# Shaping a minibinder against CorC

The target is the bacterial magnesium and cobalt efflux protein CorC, possibly just one domain of it: MSSSSGEIEDEYDEEEDIDFRQLSRHTWTVRALASIEDFNDAFDTHFSDEEVDTIGGLVMQAFGHLPARGESIDIDGYQFKVAMADSRRIIQVHVKLPDDAPQPKLEE

The starting design is a 67-residue minibinder: PLSYIESYEPFMSERTRKIFRKFLEKWRANPGLSEKEEVIEFLKETEGKNVSPFLRNLFSSYLKKLQ

Structure prediction before any mutation:
């Protein structure tokens, strides 16, 4: 009779529920509800948070309308592409850094 | 009535939410306005006043959907 009652730990990392995740050297996934303040700190940028305080808000403001999935816009050399959206709002964007931008210091 | 716009409240700064909420309270006190009339009133009252480009863009987009 086998007595293996232990559970196998899943490989996926529950701690990765974070605002910023790197996809490649110059491309990041960013949650739309991530704050502009946190983005500025991580990416050494100076986007305004006076009217909106989230990345979704920043992107929406730059478009001047509600963008659909797959639409992209350039803000100060950073390319924001809508990666996930529903019928009402942006959920997640992909951000491509300009070639001369410093690498964010989020991963240790 | 303005649930479309309200779904964007999580994106707004505290200042922008305060502006939006002031208009909601005004319209709650005047329940005879249709949703379209509320949107038009917002756009008329904020035109040329440098009040929240974010909200103006949202309301303008919604107005097009109501027409």
């Amino acid at each position: 009779m086998s007595s293996s009652s232990g559970e196998i730990e899943d490989e996926y990392d529950e701690e990765e529920d974070i605002d910023f995740r790197q996809l490649s050297r110059h491309t990041w996934t960013v949650r739309a509800l991530a704050s502009i303040e946190d983005f500025n700190d991580a990416f050494d940028t100076h986007f305004s948070d006076e009217e909106v305080d989230t990345i979704g808000g920043l992107v929406m403001q730059a478009f001047g309308h509600l963008p659909a999935r797959g639409e992209s816009i350039d803000i100060d050399g950073y390319q924001f592409k809508v990666a996930m959206a529903d019928s009402r709002r942006i959920i997640q964007v992909h951000v491509k850094l300009p070639d001369d931008a410093p690498q964010p210091k989020l991963e240790e | 009535p303005l649930s479309y716009i309200e779904s964007y409240e999580p994106f707004m700064s505290e200042r922008t939410r305060k502006i939006f909420r002031k208009f909601l309270e005004k319209w709650r006190a005047n329940p005879g306005l249709s949703e379209k009339e509320e949107v038009i009133e917002f756009l008329k009252e904020t035109e040329g006043k440098n009040v929240s480009p974010f909200l103006r863009n949202l309301f303008s987009s919604y107005l097009k959907k109501l027409q």

The site on CorC includes an acidic loop from D49 to T54, a helical stretch bearing G56, G57, M60 and Q61, and the loop residues A32, L33, G64 to L66 and R88 to I90. The binder meets it mainly through helices 1 and 4 and the loops that adjoin them. Every structure here, and every gain, loss or tie, is computed rather than measured.

## Beside the acidic loop

Binder F54, in helix 4, rests against target V52, M60 and Q61. Is F54->M predicted to be deleterious to binding?

Yes, it is. The variant has no reliable placement on the target. Methionine is hydrophobic too, but its flexible chain may be a poor substitute for a flat ring.

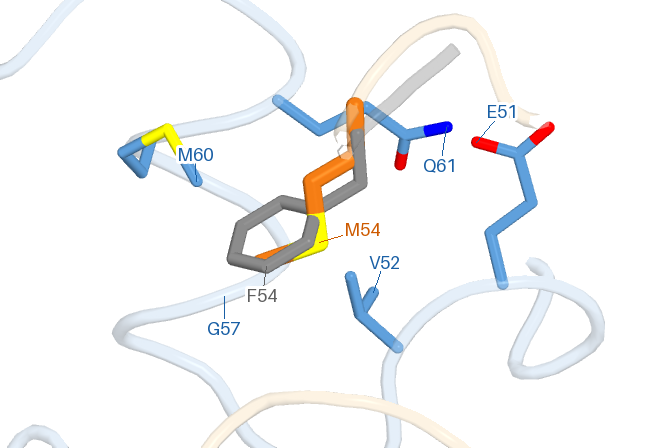
F54->M beside target E51, V52, G57, M60 and Q61, with the old side chain gray, the new one orange and target residues blue. In every panel, a dashed line is a polar contact in that particular model; the text follows the consensus of the predictions, so the two can differ.

Does predicted binding survive F54->T, at the same patch, intact?

No, it weakens, and the pose is again uncertain. Threonine is probably too short and polar to cover what phenylalanine covers.

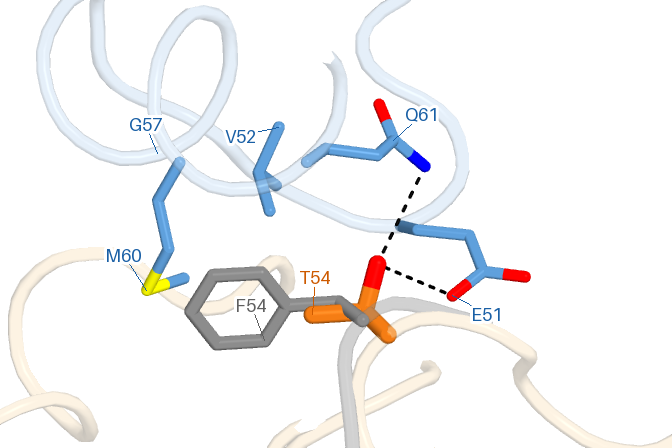
F54->T with target E51, V52, G57, M60 and Q61.

Binder S13, in the loop after helix 1, hydrogen-bonds to the backbone of target E50 and E51 and nestles against E51 and V52. With S13->Y, does modelled binding drop?

Yes, it drops, with no dependable pose. Tyrosine keeps a hydroxyl but likely holds it too far out to make serine's bonds.

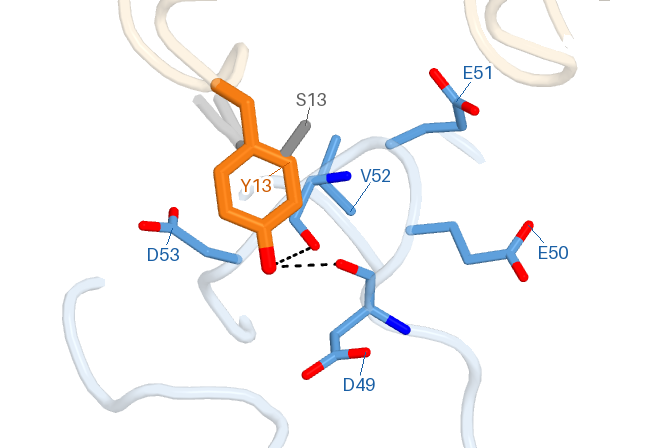
S13->Y along target D49 to D53.

## Helix 1 and outlying positions

Binder I5, in helix 1, and E25, in helix 2, make no lasting contact with CorC. Is I5->L + E25->S expected to be deleterious?

No, it is about neutral. Neither new residue engages the target, although binder Y8 loses its hydrogen bond to the backbone of target R89. The starting design remains the running best.

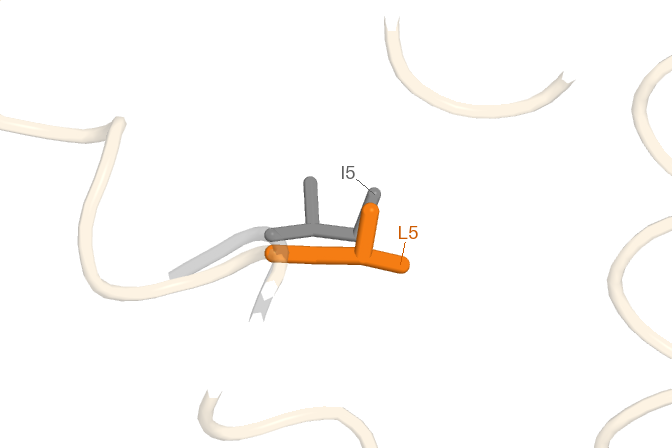
I5->L, with no target residue near enough to draw.

Binder S52, in the loop before helix 4, hydrogen-bonds to target E51. Does computed binding come through S52->D intact?

No, it weakens, and no clear pose emerges. Aspartate puts a negative charge where a hydroxyl met a glutamate, so repulsion is a plausible cause.

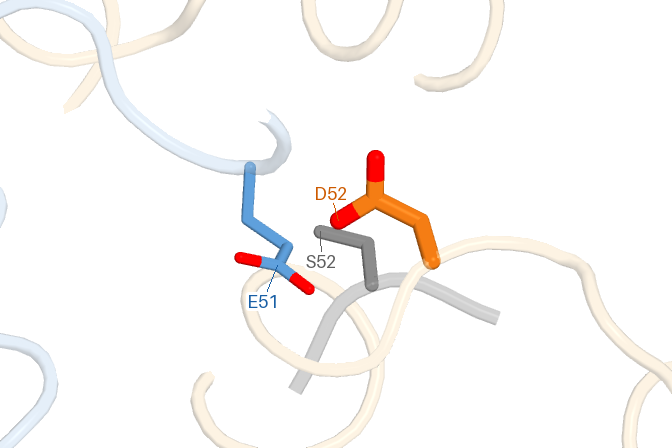
S52->D next to target E51.

Binder Y8, in helix 1, lies against target M60, L66, R88 and R89 and hydrogen-bonds to the backbone of both arginines. Judge the Y8->Q variant: does predicted binding drop?

No, it climbs sharply, and this design becomes the running best. Q8 keeps only the contact with M60 and the bond to the R88 backbone, so added contacts at this position cannot explain the gain. A slimmer polar side chain may let the rest of the binder seat better.

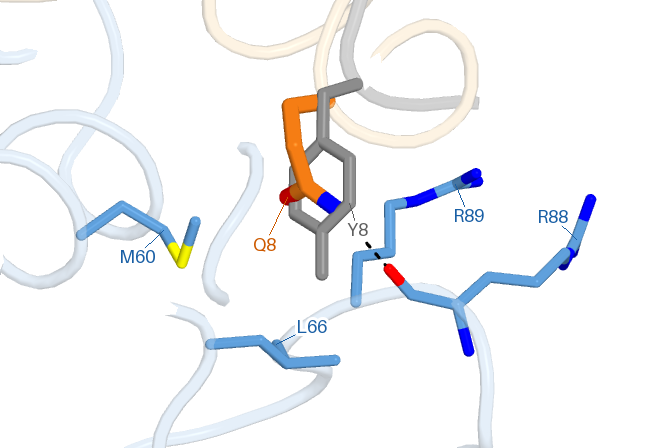
Y8->Q among target M60, L66, R88 and R89.

## The phenylalanines and their neighbours

Binder F11, in helix 1, sits among target A32, L33, G56, G57, R89 and I90, while its backbone bonds to D53 and T54. Binder F54 now adds a backbone bond and contact with target E51 to its earlier patch. Is F11->V + F54->M deleterious in the model?

Yes, severely, and the binder has no trustworthy pose. F54->M already hurt the starting design, so valine's share is unclear, though losing both rings probably leaves both patches poorly filled.

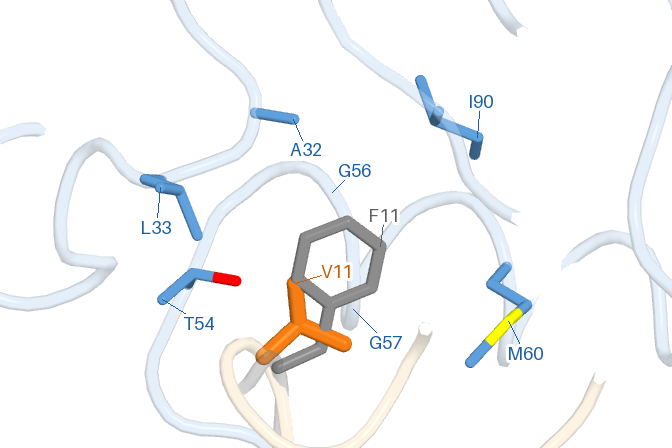
F11->V with target A32, L33, T54, G56, G57, M60 and I90.

Binder S61, further along helix 4 than F54, touches target H65. Does predicted binding survive F54->N + S61->T?

No, it weakens greatly, and the placement is unresolved. A small polar amide seems ill suited to target V52 and M60, but the threonine may contribute too.

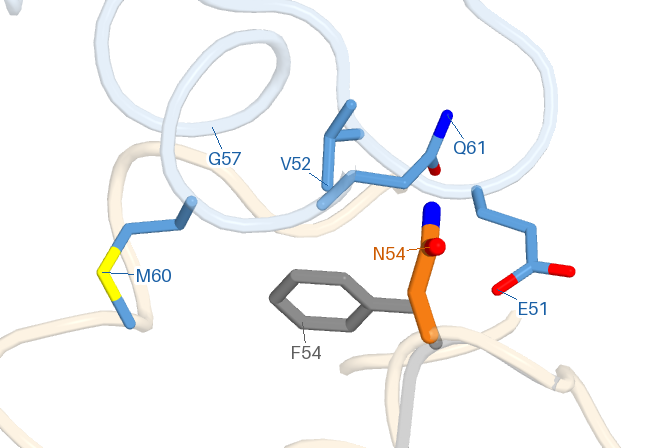
F54->N overlaid on the earlier pose, with target E51, V52, G57, M60 and Q61.

Binder S52 still hydrogen-bonds to target E51. With S52->G, does computed binding fall?

No, it holds roughly steady, and the running best is unchanged. G52 only grazes E51, so the bond looks dispensable. Aspartate's earlier cost probably came from its charge or size.

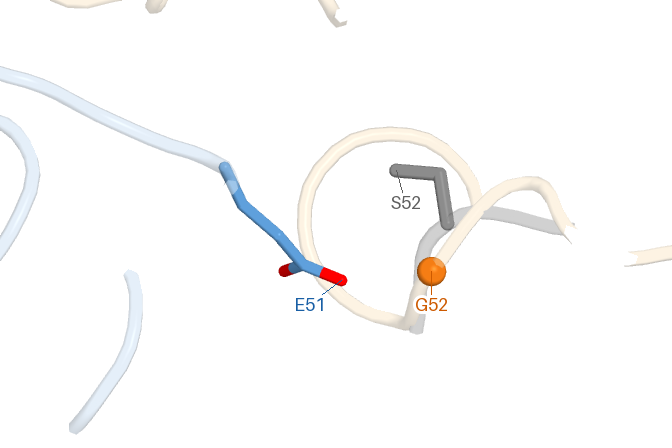
S52->G next to target E51.

Is F54->H, at the binder's contact with target E51, V52, M60 and Q61, predicted to be deleterious?

Yes, strongly, with no convincing pose. Histidine is a ring, but a smaller and more polar one. Taken together, the mutations here suggest that both size and a flat hydrophobic face matter.

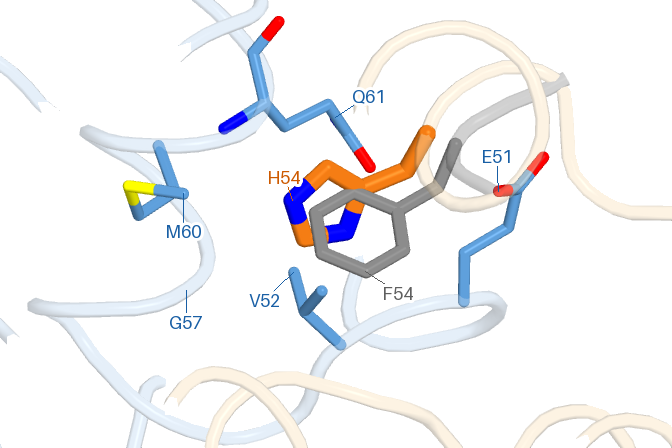
F54->H overlaid on the earlier pose, with target E51, V52, G57, M60 and Q61.

Binder M12, in the loop after helix 1, brushes target E51, V52 and D53, and binder N57, in helix 4, brushes target G64. Does modelled binding survive M12->I + N57->G intact?

No, it weakens, and the binder adopts a different pose. I12 lightly meets target L33, D53 and T54, while G57 has no stable contact. Branching could reshape the loop, or glycine could loosen the helix.

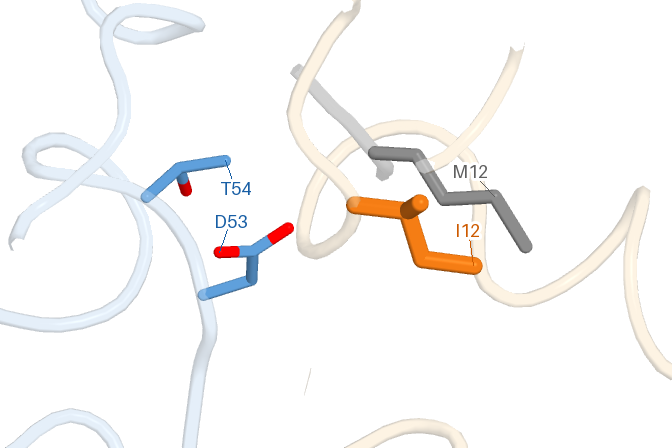
M12->I near target D53 and T54, with the two designs superimposed.

Binder L55, in helix 4, makes only glancing contact with target E51. Judge the L55->H variant: does predicted binding drop?

Yes, steeply, and the pose becomes doubtful. So faint a contact does not explain this. Leucine may instead support the binder's own fold.

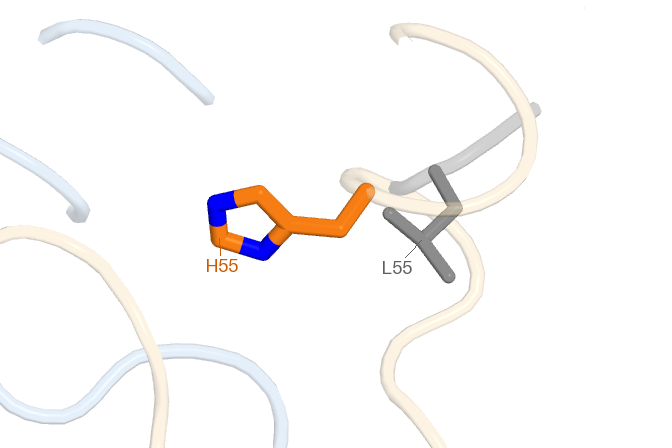
L55->H, with no target residue near enough to draw.

Binder F11 fills its pocket by target G56 and G57, and binder P53, in helix 4, leans on target E51. Is F11->Q + P53->Y expected to be deleterious?

Yes, by a wide margin. Q11 keeps the backbone bond to target D53 and touches and bonds to G57, but gives up the other pocket contacts. Y53 touches target Q61 and bonds through its backbone to E51. The underfilled pocket is the likelier culprit, though the mutations are not separated.

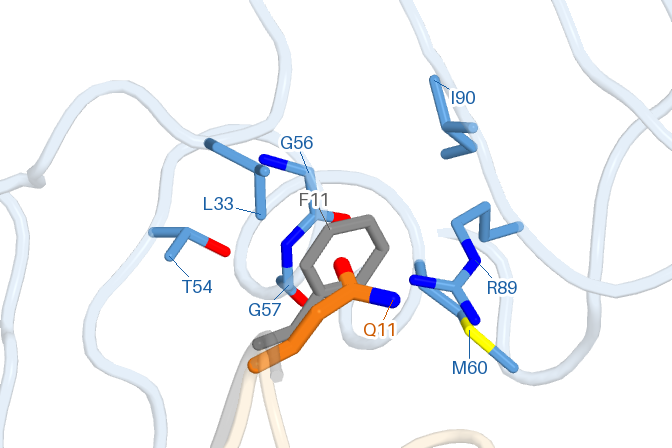
F11->Q with target L33, T54, G56, G57, M60, R89 and I90.

Does predicted binding survive F11->Y alone, in that pocket lined by target A32, L33 and I90?

No, it weakens greatly, leaving no credible pose. Only a hydroxyl is added, which suggests a close fit with little tolerance for extra length or polarity.

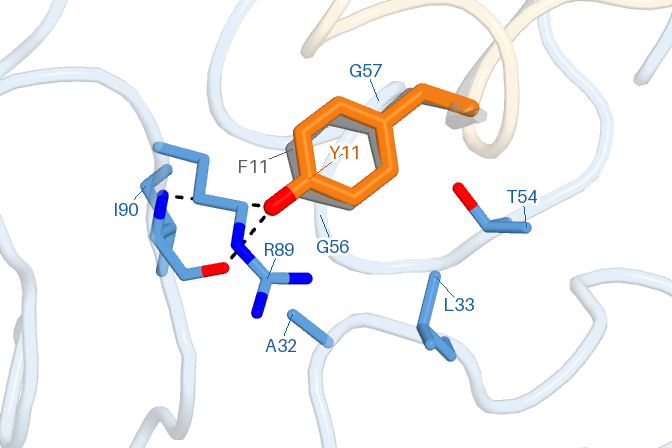
F11->Y with target A32, L33, T54, G56, G57, R89 and I90.

## Around the rim of the site

Binder P10, in helix 1, skims target L33, D53, T54 and R89, and binder S61 touches target H65. With P10->K + S61->M, does computed binding drop?

Yes, it drops. K10 meets L33 but brings a positive charge close to R89, M61 reaches G64 and H65, and binder S13 loses its snug contact with target E51. Repulsion or the disturbed loop may outweigh the new contacts.

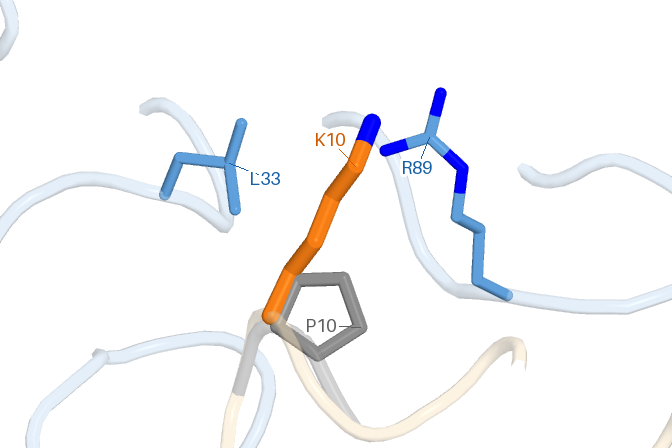
P10->K near target L33 and R89.

Binder L58, in helix 4, now only grazes target M60, with S61 still against target H65. Is L58->W + S61->N predicted to be deleterious?

Yes, it is. W58 spreads over target M60, G64, H65 and L66, and N61 bonds to the G64 backbone. These added contacts do not explain the loss, though tryptophan's bulk might hinder seating elsewhere.

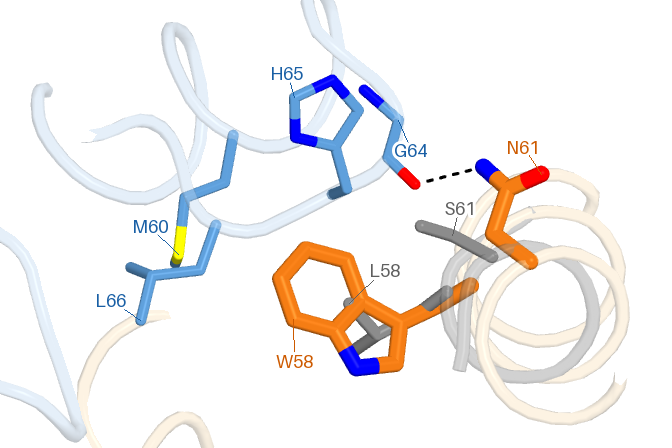
L58->W + S61->N with target M60, G64, H65 and L66.

Binder S13 retains its bonds to the backbone of target E50 and E51. Does modelled binding survive S13->L?

No, it weakens drastically, and the binder cannot be placed with confidence. Like tyrosine, leucine is probably too bulky, and it has no hydroxyl to offer.

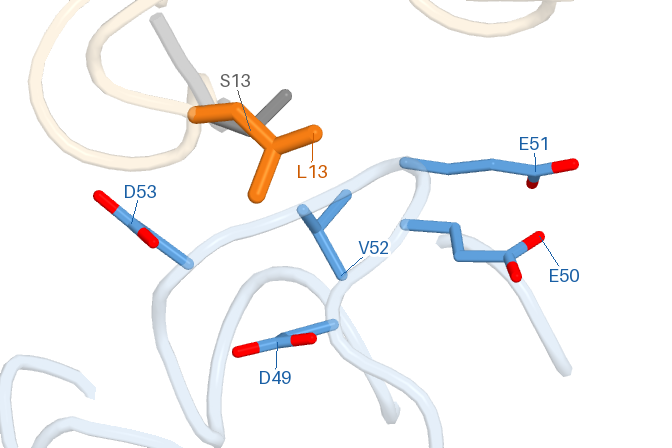
S13->L along target D49 to D53.

Binder P53 rests on target E51. Judge the P53->E variant: does predicted binding drop?

No, it climbs, and this design becomes the running best. E53 forms a backbone hydrogen bond to E51, despite the like charges nearby. Replacing proline frees a backbone NH, which may be what helps. Y53 also made a backbone bond, but any benefit could have been masked by F11->Q.

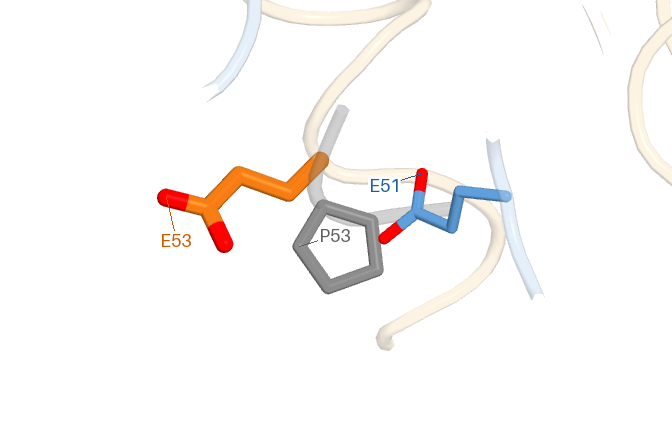
P53->E next to target E51.

In helix 1, binder S3 has no persistent target contact, while S7 touches target R88 and bonds through its backbone to R89. Is S3->P + S7->A expected to be deleterious?

No, it is advantageous, and the pair is carried forward. P3 stays clear of the target and A7 keeps serine's contacts, so the interface offers no explanation. Alanine favors helices and proline can suit a helix's start, so either might steady helix 1.

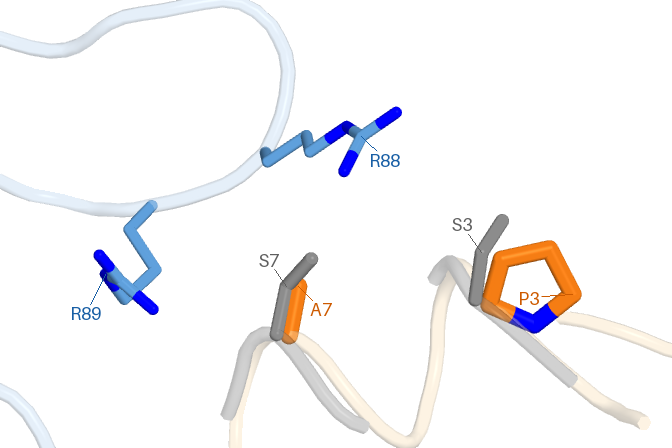
S3->P + S7->A with target R88 and R89.

## What CorC wants from a binder

The best design overall carries S3->P + S7->A + Y8->Q + P53->E: PLPYIEAQEPFMSERTRKIFRKFLEKWRANPGLSEKEEVIEFLKETEGKNVSEFLRNLFSSYLKKLQ

Its modelled interface is confident, and its predicted binding is far better than that of the starting design.

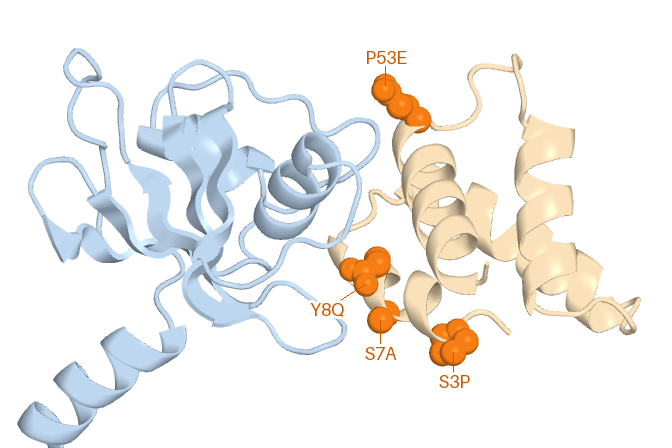
The final complex, with the target pale blue, the binder pale orange and side chains that differ from the start as orange spheres.

The predictions favor phenylalanine at two binder positions: F11, over target G56 and G57 and against A32, L33 and I90, and F54, on target V52, M60 and Q61. Along the acidic loop, they favor a small hydrogen-bonding S13, a small uncharged residue at binder position 52, and glutamate over proline at 53, perhaps for its free backbone NH. Near target M60 and R88 they prefer Q8 to tyrosine, and they support P3 and A7 as a pair.

They argue against replacing either phenylalanine, even with a close relative, and against bulk at binder position 13, aspartate at 52 and histidine in place of L55. Lysine at 10, tryptophan at 58 and the changes at 12, 57 and 61 are suspect, though only on the evidence of paired mutations. Extra contacts alone do not make a better predicted binder for this site.